Engineer: An arginine on a target helix stands out at this site, meeting both an acid and an aromatic ring from the starting minibinder. The target is an ABC transporter domain-containing protein.

Target sequence: MPSHPRHRAATPSIDDAAPPGEREGHGERDVGTAVRAVEPPDPADLAVDLQGIHKSFGKAHVLNGVDLQIPRGVIAGFLGPNGSGKSTTIRVLLGLLRADSGTATVLGRDAWRDAVDAHRHLAYVPGDVNLWPGLTGGECIDLLCRMRGGTREGAVAELTERFQLDPRKKSRAYSKGNRQKVALIAALASDAELLVLDEPTSGLDPLMEREFQEVVRQRRAEGVSVLLSSHILSEVEQLCDTVAIIREGSVVEQGRLEDMRHLTRVTIDVITAHDPALLDDSMDLGELQIHEMAEGFHITGQVEPAALQDMLPGLHSLHVRQLHVAPASLEELFMRHYRAEPHGEAGQAAGPGGVVGVETRAPGKPAKPDPS

Starting binder: SDEEELLEAILAVFDSRNSPDETKDKYMKELAKALRKVPDPEVLFRLFKEAGKEKIVPFREILFSLKY

Backbone model:
Amino acid sequence: MPSHPRHRAATPSIDDAAPPGEREGHGERDVGTAVRAVEPPDPADLAVDLQGIHKSFGKAHVLNGVDLQIPRGVIAGFLGPNGSGKSTTIRVLLGLLRADSGTATVLGRDAWRDAVDAHRHLAYVPGDVNLWPGLTGGECIDLLCRMRGGTREGAVAELTERFQLDPRKKSRAYSKGNRQKVALIAALASDAELLVLDEPTSGLDPLMEREFQEVVRQRRAEGVSVLLSSHILSEVEQLCDTVAIIREGSVVEQGRLEDMRHLTRVTIDVITAHDPALLDDSMDLGELQIHEMAEGFHITGQVEPAALQDMLPGLHSLHVRQLHVAPASLEELFMRHYRAEPHGEAGQAAGPGGVVGVETRAPGKPAKPDPS
Amino acid sequence: SDEEELLEAILAVFDSRNSPDETKDKYMKELAKALRKVPDPEVLFRLFKEAGKEKIVPFREILFSLKY
């Protein structure tokens, strides 16, 4: 007998939710404080649900309690450096590798026991695409699609044209990028409910990366769930609705990208005529770097958004010649999170009376004046 | 039957996984031909299960070999 109806009649699109910044709320700005900033979604709304996944190979502990929840109907980024456990995690969720412990559910199915059934509803692009060298690209696509079980009408022809693939060439004659296109065409043309894409833009030029992104957005708009692994944050920022960051076999951060953007610091790049040392020491210039130039002072760095308001009068008084103010990228947010503690280099002192490093000085201290 | 032919083609591809490329290509073309005779994709997934159970060949190895 069926144990539970894990499927829902319709999956609400994450696009139907209010933007993260519009929530009234308990207003917690927790992106950098916990692996799980929000309650887990209802299991019926998850395409992938890994809980406490461990995996070791001999003495190598590769997965160390991976918790990963991918909602249905979103493009979920899975971000981490090479060697962080991304590929091992993907092999576990595909049922190609058995976890030592924990639970792994894909589309409501046990990833190990029910792998064949789960693979009826997913398409997978591996990080290193190997094809059959004596088959043409078109023959490879046809075979991959037939083994997958179905394609959307006309999709293979459309995607072959969009990705500019000559399907008549033997696979042995393909570049790495053309091999990647074959795998992408087969997966993106499928009628799968979940796309698992491991480093999917490897080998593609920028134009083909844009085509890939547009197709993935279209699939997501049609209700398809996407898990996309990458070691490049900008790819995740441009395409994904959610991100999970893995390091050393653990997910250290996961959530909606929109929620994380509200915690992004502001990048300041200002050129002034007068020395910032003229400002009252009580003005909060934060950890800005000040560099004296022949024609003024170059002030760079990042501040909290609230601090920007407080510093504007001081900047005005310095006679601004050039001003650039922009949100910091999520890359800076995540790198700051990973560097929460000094790592023993000639680091900046954090306490009172800290020592200014060679590249920075504390606010209110004079730059090396040029008595020209 | 077309299903038996498809099952034999699946097993031939798996058994040839360490063969020279010309041999692997031959069996992949035979698999493609057999697949065209059986248009219902549910048959393919059932046969993956059966190949793993009945031929002592682990399902994981067949799936992995055919996928990559």
């Amino acid at each position: 007998m069926p144990s539970h109806p894990r499927h829902r009649a319709a999956t609400p699109s994450i696009d139907d939710a209010a933007p993260p910044g519009e929530r009234e709320g308990h207003g917690e700005r927790d992106v950098g404080t916990a692996v799980r900033a929000v309650e887990p979604p209802d299991p019926a709304d998850l395409a992938v649900d890994l809980q406490g996944i461990h995996k070791s190979f001999g003495k190598a502990h590769v997965l160390n309690g991976v918790d990963l929840q991918i909602p249905r109907g979103v493009i979920a980024g899975f971000l981490g450096p090479n060697g962080s456990g991304k590929s091992t995690t993907i092999r576990v969720l595909l049922g190609l590798l058995r976890a030592d412990s924990g639970t792994a559910t894909v589309l409501g199915r046990d990833a190990w026991r029910d792998a064949v059934d789960a693979h009826r509803h997913l398409a997978y692009v591996p990080g290193d695409v190997n094809l059959w060298p004596g088959l043409t690209g078109g023959e490879c696509i046809d075979l991959l699609c037939r083994m997958r079980g179905g394609t959307r009408e006309g999709a293979v022809a459309e995607l072959t044209e969009r990705f500019q693939l000559d399907p008549r060439k033997k696979s042995r004659a393909y570049s790495k990028g053309n091999r990647q296109k074959v795998a992408l065409i087969a997966a993106l043309a499928s009628d799968a409910e979940l796309l698992v894409l491991d480093e999917p833009t490897s080998g593609l030029d920028p134009l083909m990366e844009r085509e890939f992104q547009e197709v993935v957005r279209q699939r997501r708009a049609e209700g398809v769930s996407v898990l996309l692994s990458s070691h490049i944050l900008s790819e995740v920022e441009q395409l994904c609705d959610t991100v999970a960051i893995i390091r050393e076999g653990s997910v250290v951060e996961q959530g909606r990208l929109e929620d994380m953007r509200h915690l992004t610091r502001v990048t300041i790049d200002v050129i002034t005529a007068h020395d910032p040392a003229l400002l009252d020491d009580s003005m909060d210039l934060g950890e800005l770097q000040i560099h004296e130039m022949a024609e003024g002072f170059h002030i760079t760095g990042q501040v909290e958004p609230a601090a920007l308001q407080d510093m504007l009068p001081g900047l005005h008084s310095l006679h601004v010649r050039q001003l650039h103010v922009a949100p910091a990228s999520l890359e800076e947010l995540f790198m700051r999170h990973y560097r929460a503690e000094p790592h023993g280099e000639a680091g900046q002192a954090a306490g009172p009376g800290g020592v200014v490093g060679v590249e920075t000085r504390a606010p209110g201290k004079p730059a090396k004046p040029d008595p020209s | 039957s077309d299903e038996e032919e498809l099952l034999e083609a699946i097993l031939a591809v798996f058994d040839s996984r360490n063969s020279p490329d010309e041999t692997k290509d031959k069996y992949m073309k035979e698999l493609a031909k057999a697949l065209r005779k059986v248009p219902d994709p549910e048959v393919l997934f059932r046969l993956f299960k059966e190949a793993g159970k009945e031929k002592i060949v682990p399902f994981r190895e067949i799936l992995f070999s055919l996928k990559y």

Analyst: That arginine is R120. The binder has 68 residues, so every higher number belongs to the target. All structures and outcomes here are computed, with no experimental confirmation. Each mutant is made from the best design so far, the incumbent, and compared with it.

Engineer: In binder helix 2, L35 rests against target R146. With L35F, does the binder hold on any differently?

Analyst: Yes, it is predicted to lose hold. The mutant has no reliable pose, so I can only infer that the ring is too bulky for leucine's place. L35 stays.

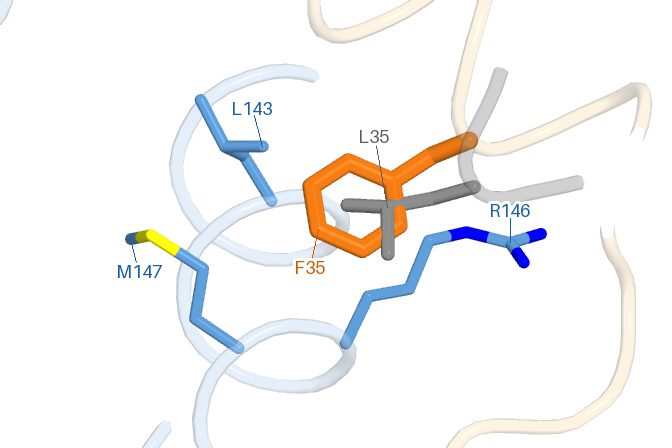
L35F is shown near target L143, R146 and M147, with the old side chain gray, the new one orange and target residues blue. These views use one predicted model apiece and draw its polar contacts as dashes; the description keeps to bonds found in a majority of the models.

Engineer: In helix 3, E42 lies against target R120 and forms a salt bridge with it, while F48 has no steady target contact. How do E42D and F48I together affect the favourability of binding?

Analyst: It goes up in the prediction, making this the incumbent. The shorter D42 keeps the bridge, and I48 still lacks a steady partner. Elsewhere, binder K49 pairs with target D117, D25 meets P133, and K67 nears the like-charged R148. The binder may settle better, but neither mutation can be credited alone.

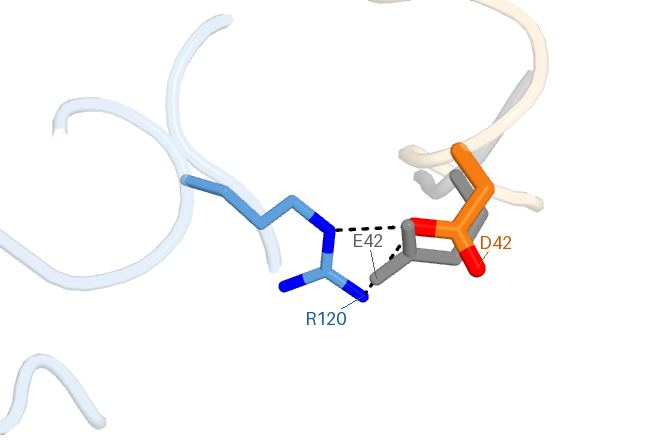
E42D is shown beside target R120.

Engineer: Binder K29 touches target L135 and sits near the positive K170, while D42 pairs with R120. Should I expect K29L with D42G to boost binding?

Analyst: No, expect a steep decline. No dependable pose emerges. Glycine removes the acid and can loosen a helix, which may outweigh any relief of repulsion at position 29, though the effects are not separated.

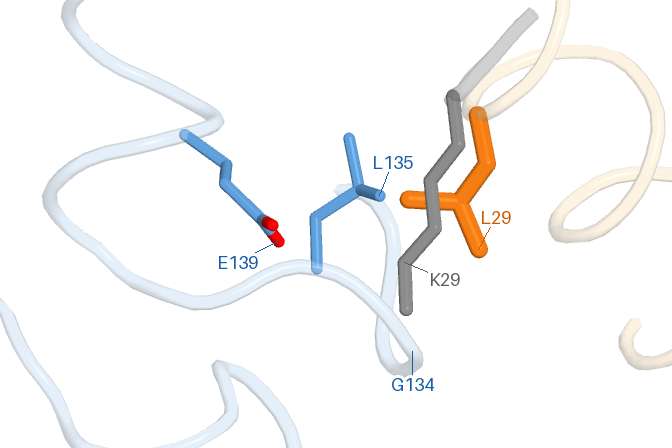
K29L is shown with target G134, L135 and E139.

Engineer: R60, in helix 4, lies on target W112 and hydrogen-bonds to the backbone of G95 and W112. Does R60Q change the binder's hold?

Analyst: Yes, the modelled hold weakens. The binder adopts a different pose, where Q60 only grazes target L144, M147 and R148. The shorter, neutral glutamine probably cannot replace arginine along the W112 loop.

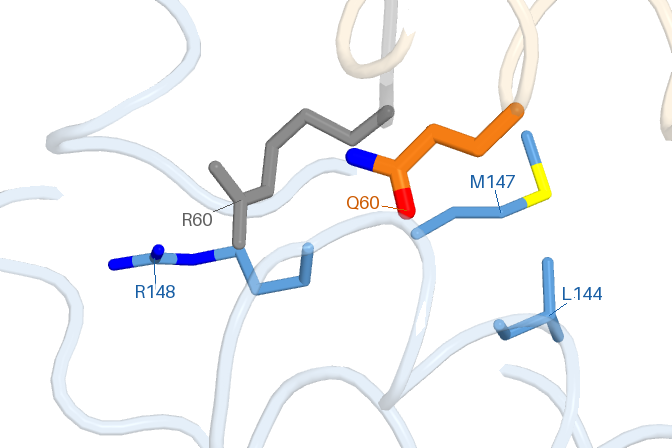
R60Q is shown near target L144, M147 and R148, with the old binder laid onto the new pose.

Engineer: On the same helix, L63 sits against target V116 and H119. What does L63K do to the favourability of binding?

Analyst: It is predicted to fall sharply. There is no trustworthy pose to inspect, but burying a charge where leucine covers a largely nonpolar surface is a likely cost.

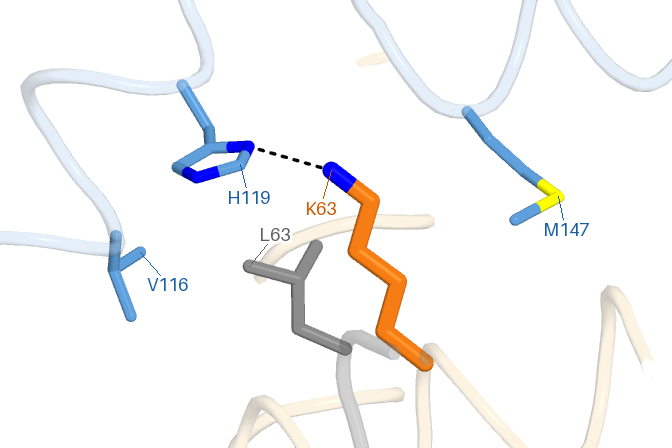
L63K is shown among target V116, H119 and M147.

Engineer: Nearby, binder F59 also contacts target V116. Should I expect a boost from F59I?

Analyst: Yes, a boost is predicted, and the mutation is carried forward. I59 still meets V116, while binder D25 loses its contact with P133. A smaller side chain may let helix 4 sit more comfortably.

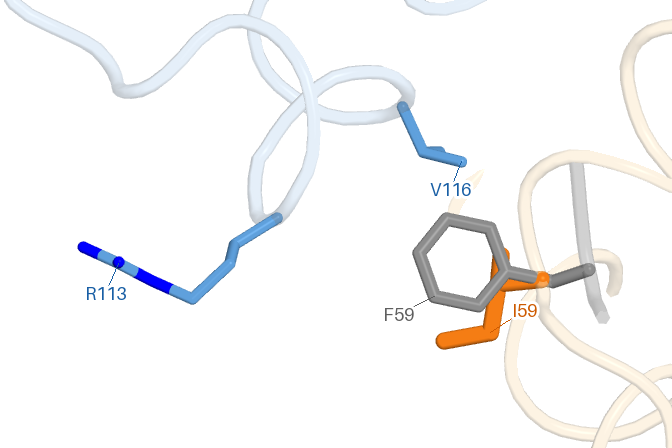
F59I is shown beside target R113 and V116.

Engineer: Back in helix 3, D42 has its salt bridge to target R120. If we swap in D42F, is the hold any different?

Analyst: Yes, the computed hold is far weaker, and the binder cannot be placed with confidence. Phenylalanine adds bulk and cannot form the bridge. Since this mutation comes alone, it strengthens the inference that R120 needs an acidic partner here.

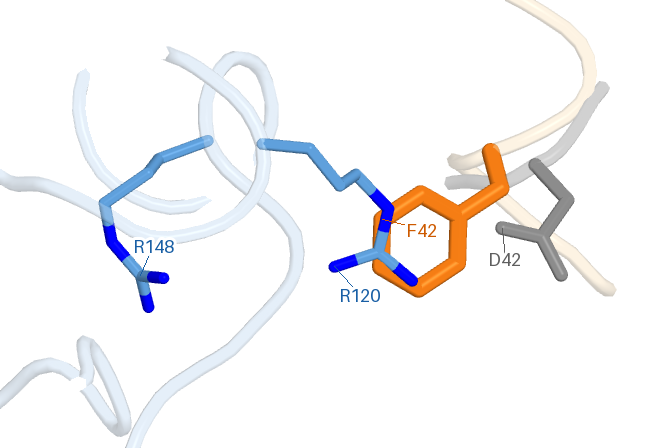
D42F is shown near target R120 and R148, with the mutant laid onto the earlier design's pose.

Engineer: In helix 2, D25 touches target W132 and L135 and hydrogen-bonds to the G134 backbone. K29 lies on L135, near K170. How does favourability respond to D25W with K29Y?

Analyst: Predicted favourability goes down. Y29 keeps the L135 contact, but W25 trades the aspartate's partners for P133, which binder D21 no longer touches. Losing the backbone hydrogen bond is a plausible cause, although either mutation could contribute.

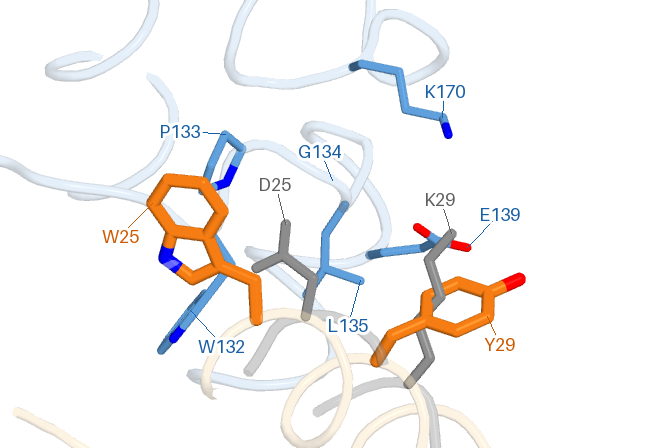
D25W and K29Y are shown with target W132, P133, G134, L135, E139 and K170.

Engineer: Binder R36 bridges to target D142 while lying against the like-charged R146, and L44 in helix 3 meets M147. Would R36Y with L44Y boost binding?

Analyst: No, expect a decline. Y36 still rests on R146 and Y44 on M147, but the salt bridge is gone. That pairing may be worth more than the repulsion it brings, or tyrosine may suit position 44 poorly.

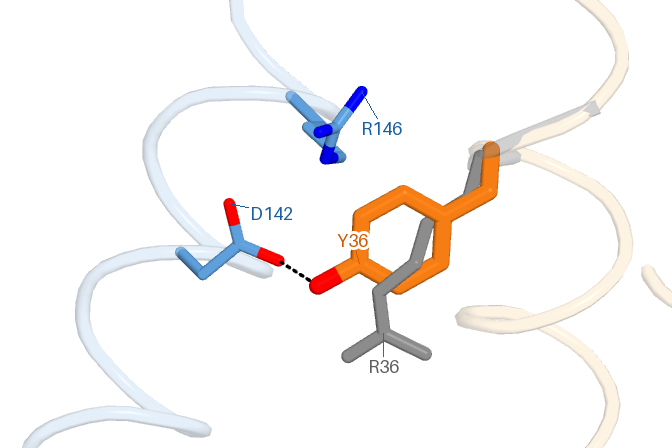
R36Y is shown beside target D142 and R146.

Engineer: M28, in helix 2, reaches target W132 and L143. Does the binder hold on differently with M28A?

Analyst: Yes, it is predicted to hold on better, and this becomes the incumbent. A28 keeps W132 and gives up L143, so the contacts do not explain the gain. Alanine's small size and strong preference for helices may help.

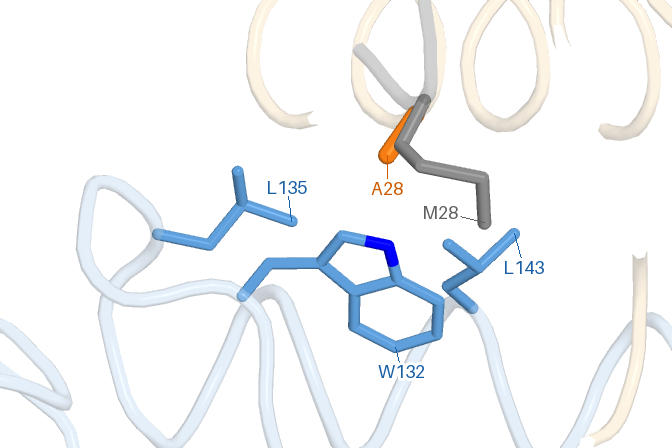
M28A is shown with target W132, L135 and L143.

Engineer: F64, in helix 4, covers target G95, L96 and H119. How is favourability affected by F64T?

Analyst: It is essentially unaffected in the prediction, and the incumbent keeps F64. T64 only brushes L96, while binder L31 gains a contact with M147. Either the ring contributes little or the new contact compensates.

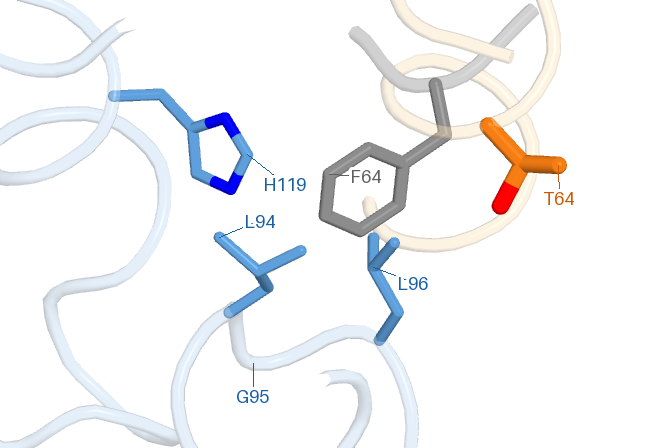
F64T is shown near target L94, G95, L96 and H119.

Engineer: F45, in helix 3, spans target V116, H119 and R120. Should I expect F45I to improve binding?

Analyst: No, expect it to weaken. I45 retains V116 and R120 but misses H119, and binder K67 no longer sits near the like-charged R148. The broad ring probably fills this surface better than a short, branched chain.

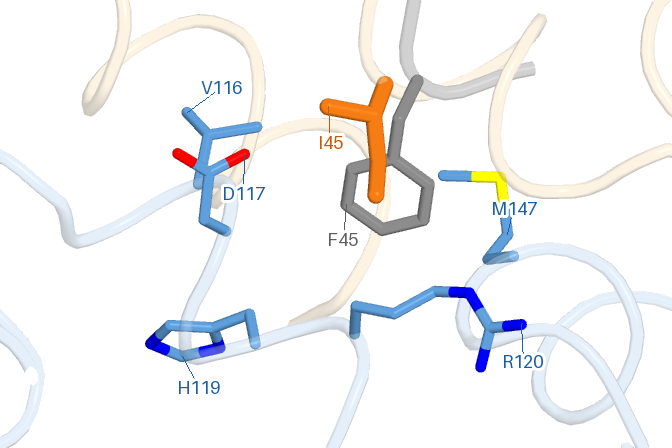
F45I is shown among target V116, D117, H119, R120 and M147.

Engineer: With binder A28 on target W132, and F45 across V116, H119 and R120, does swapping in A28W and F45L alter the hold?

Analyst: Yes, the predicted hold drops greatly, leaving no credible pose. Tryptophan may crowd W132, and leucine may cover too little of the ring's surface. Both ideas fit the earlier mutants, but this pair cannot apportion the loss.

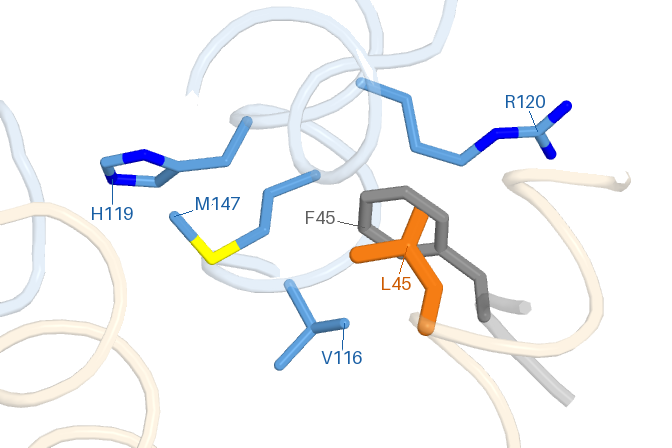
F45L is shown with target V116, H119, R120 and M147.

Engineer: Binder R60 still lies on target W112 and bonds to the backbone there and at G95. Does R60P make binding more or less favourable?

Analyst: Less favourable, as modelled. P60 touches only G95, though binder Y68 picks up target P126. Proline cannot donate hydrogen bonds and may strain helix 4. Like glutamine, it loses W112, suggesting that this contact matters.

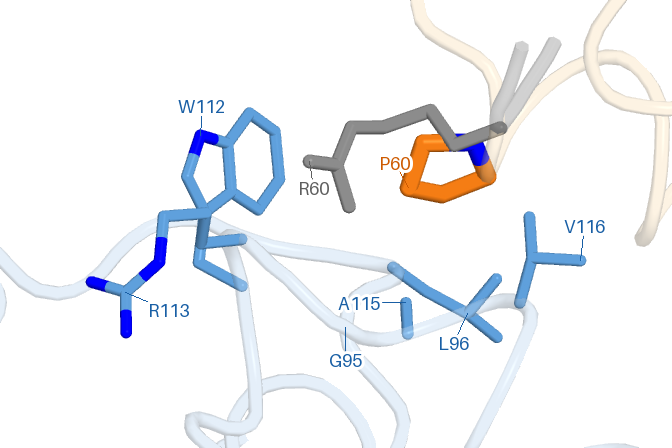
R60P is shown near target G95, L96, W112, R113, A115 and V116.

Engineer: Next door, binder I59 leans on target V116. Should I expect I59G to boost binding?

Analyst: Yes, the prediction is a boost, and this mutant becomes the incumbent. G59 scarcely reaches V116, and R60 loses its hydrogen bond to G95, so the contacts offer no explanation. The progression from phenylalanine to isoleucine to glycine suggests that less bulk helps here.

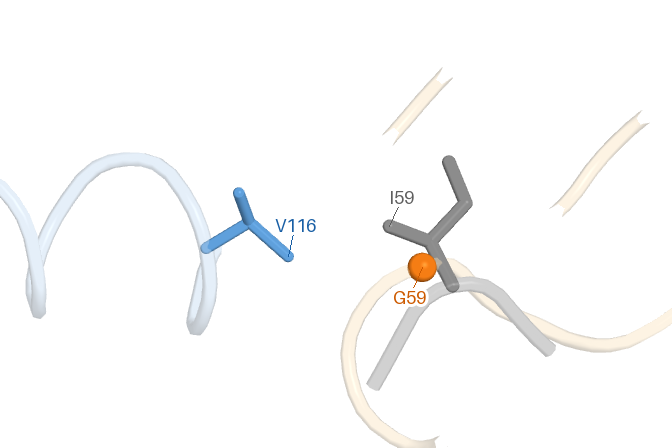
I59G is shown beside target V116.

Engineer: Which design ranks best overall?

Analyst: That one, carrying M28A, E42D, F48I and F59G relative to the start. Its predicted binding is far better than the starting binder's, and its interface is modelled with confidence.

Final binder: SDEEELLEAILAVFDSRNSPDETKDKYAKELAKALRKVPDPDVLFRLIKEAGKEKIVPGREILFSLKY

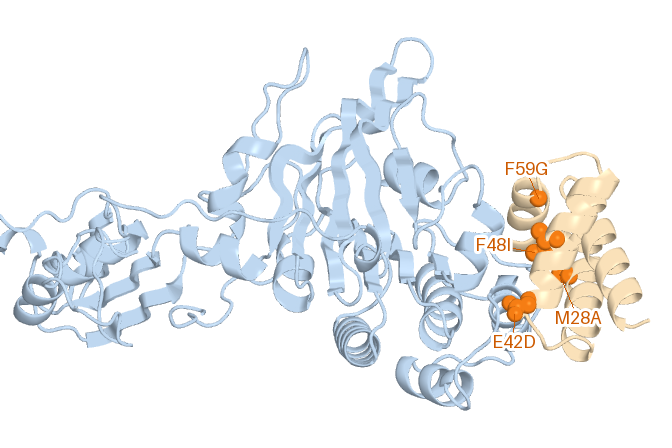
The whole final complex is shown with the target pale blue, the binder pale orange and side chains that differ from the start as orange spheres.

Engineer: What does this target want from a binder?

Analyst: Along the target helix bearing V116, H119 and R120, the predictions favor an acid at binder position 42, phenylalanine at 45 and a nonpolar leucine at 63. The best design also places I48 against V116 and pairs K49 with D117, though neither is tested alone. Arginine is favored at 60, against target W112, and leucine at 35, against R146. Paired mutations give weaker support for keeping D25 on the target's G134 backbone and R36 opposite D142.

Small residues are favored at 28 and 59, while 64 tolerates threonine. The predictions argue against removing the acid at 42, putting lysine at 63, shrinking the side chains at 45 or 60, or adding large aromatic rings along the contact face of helix 2.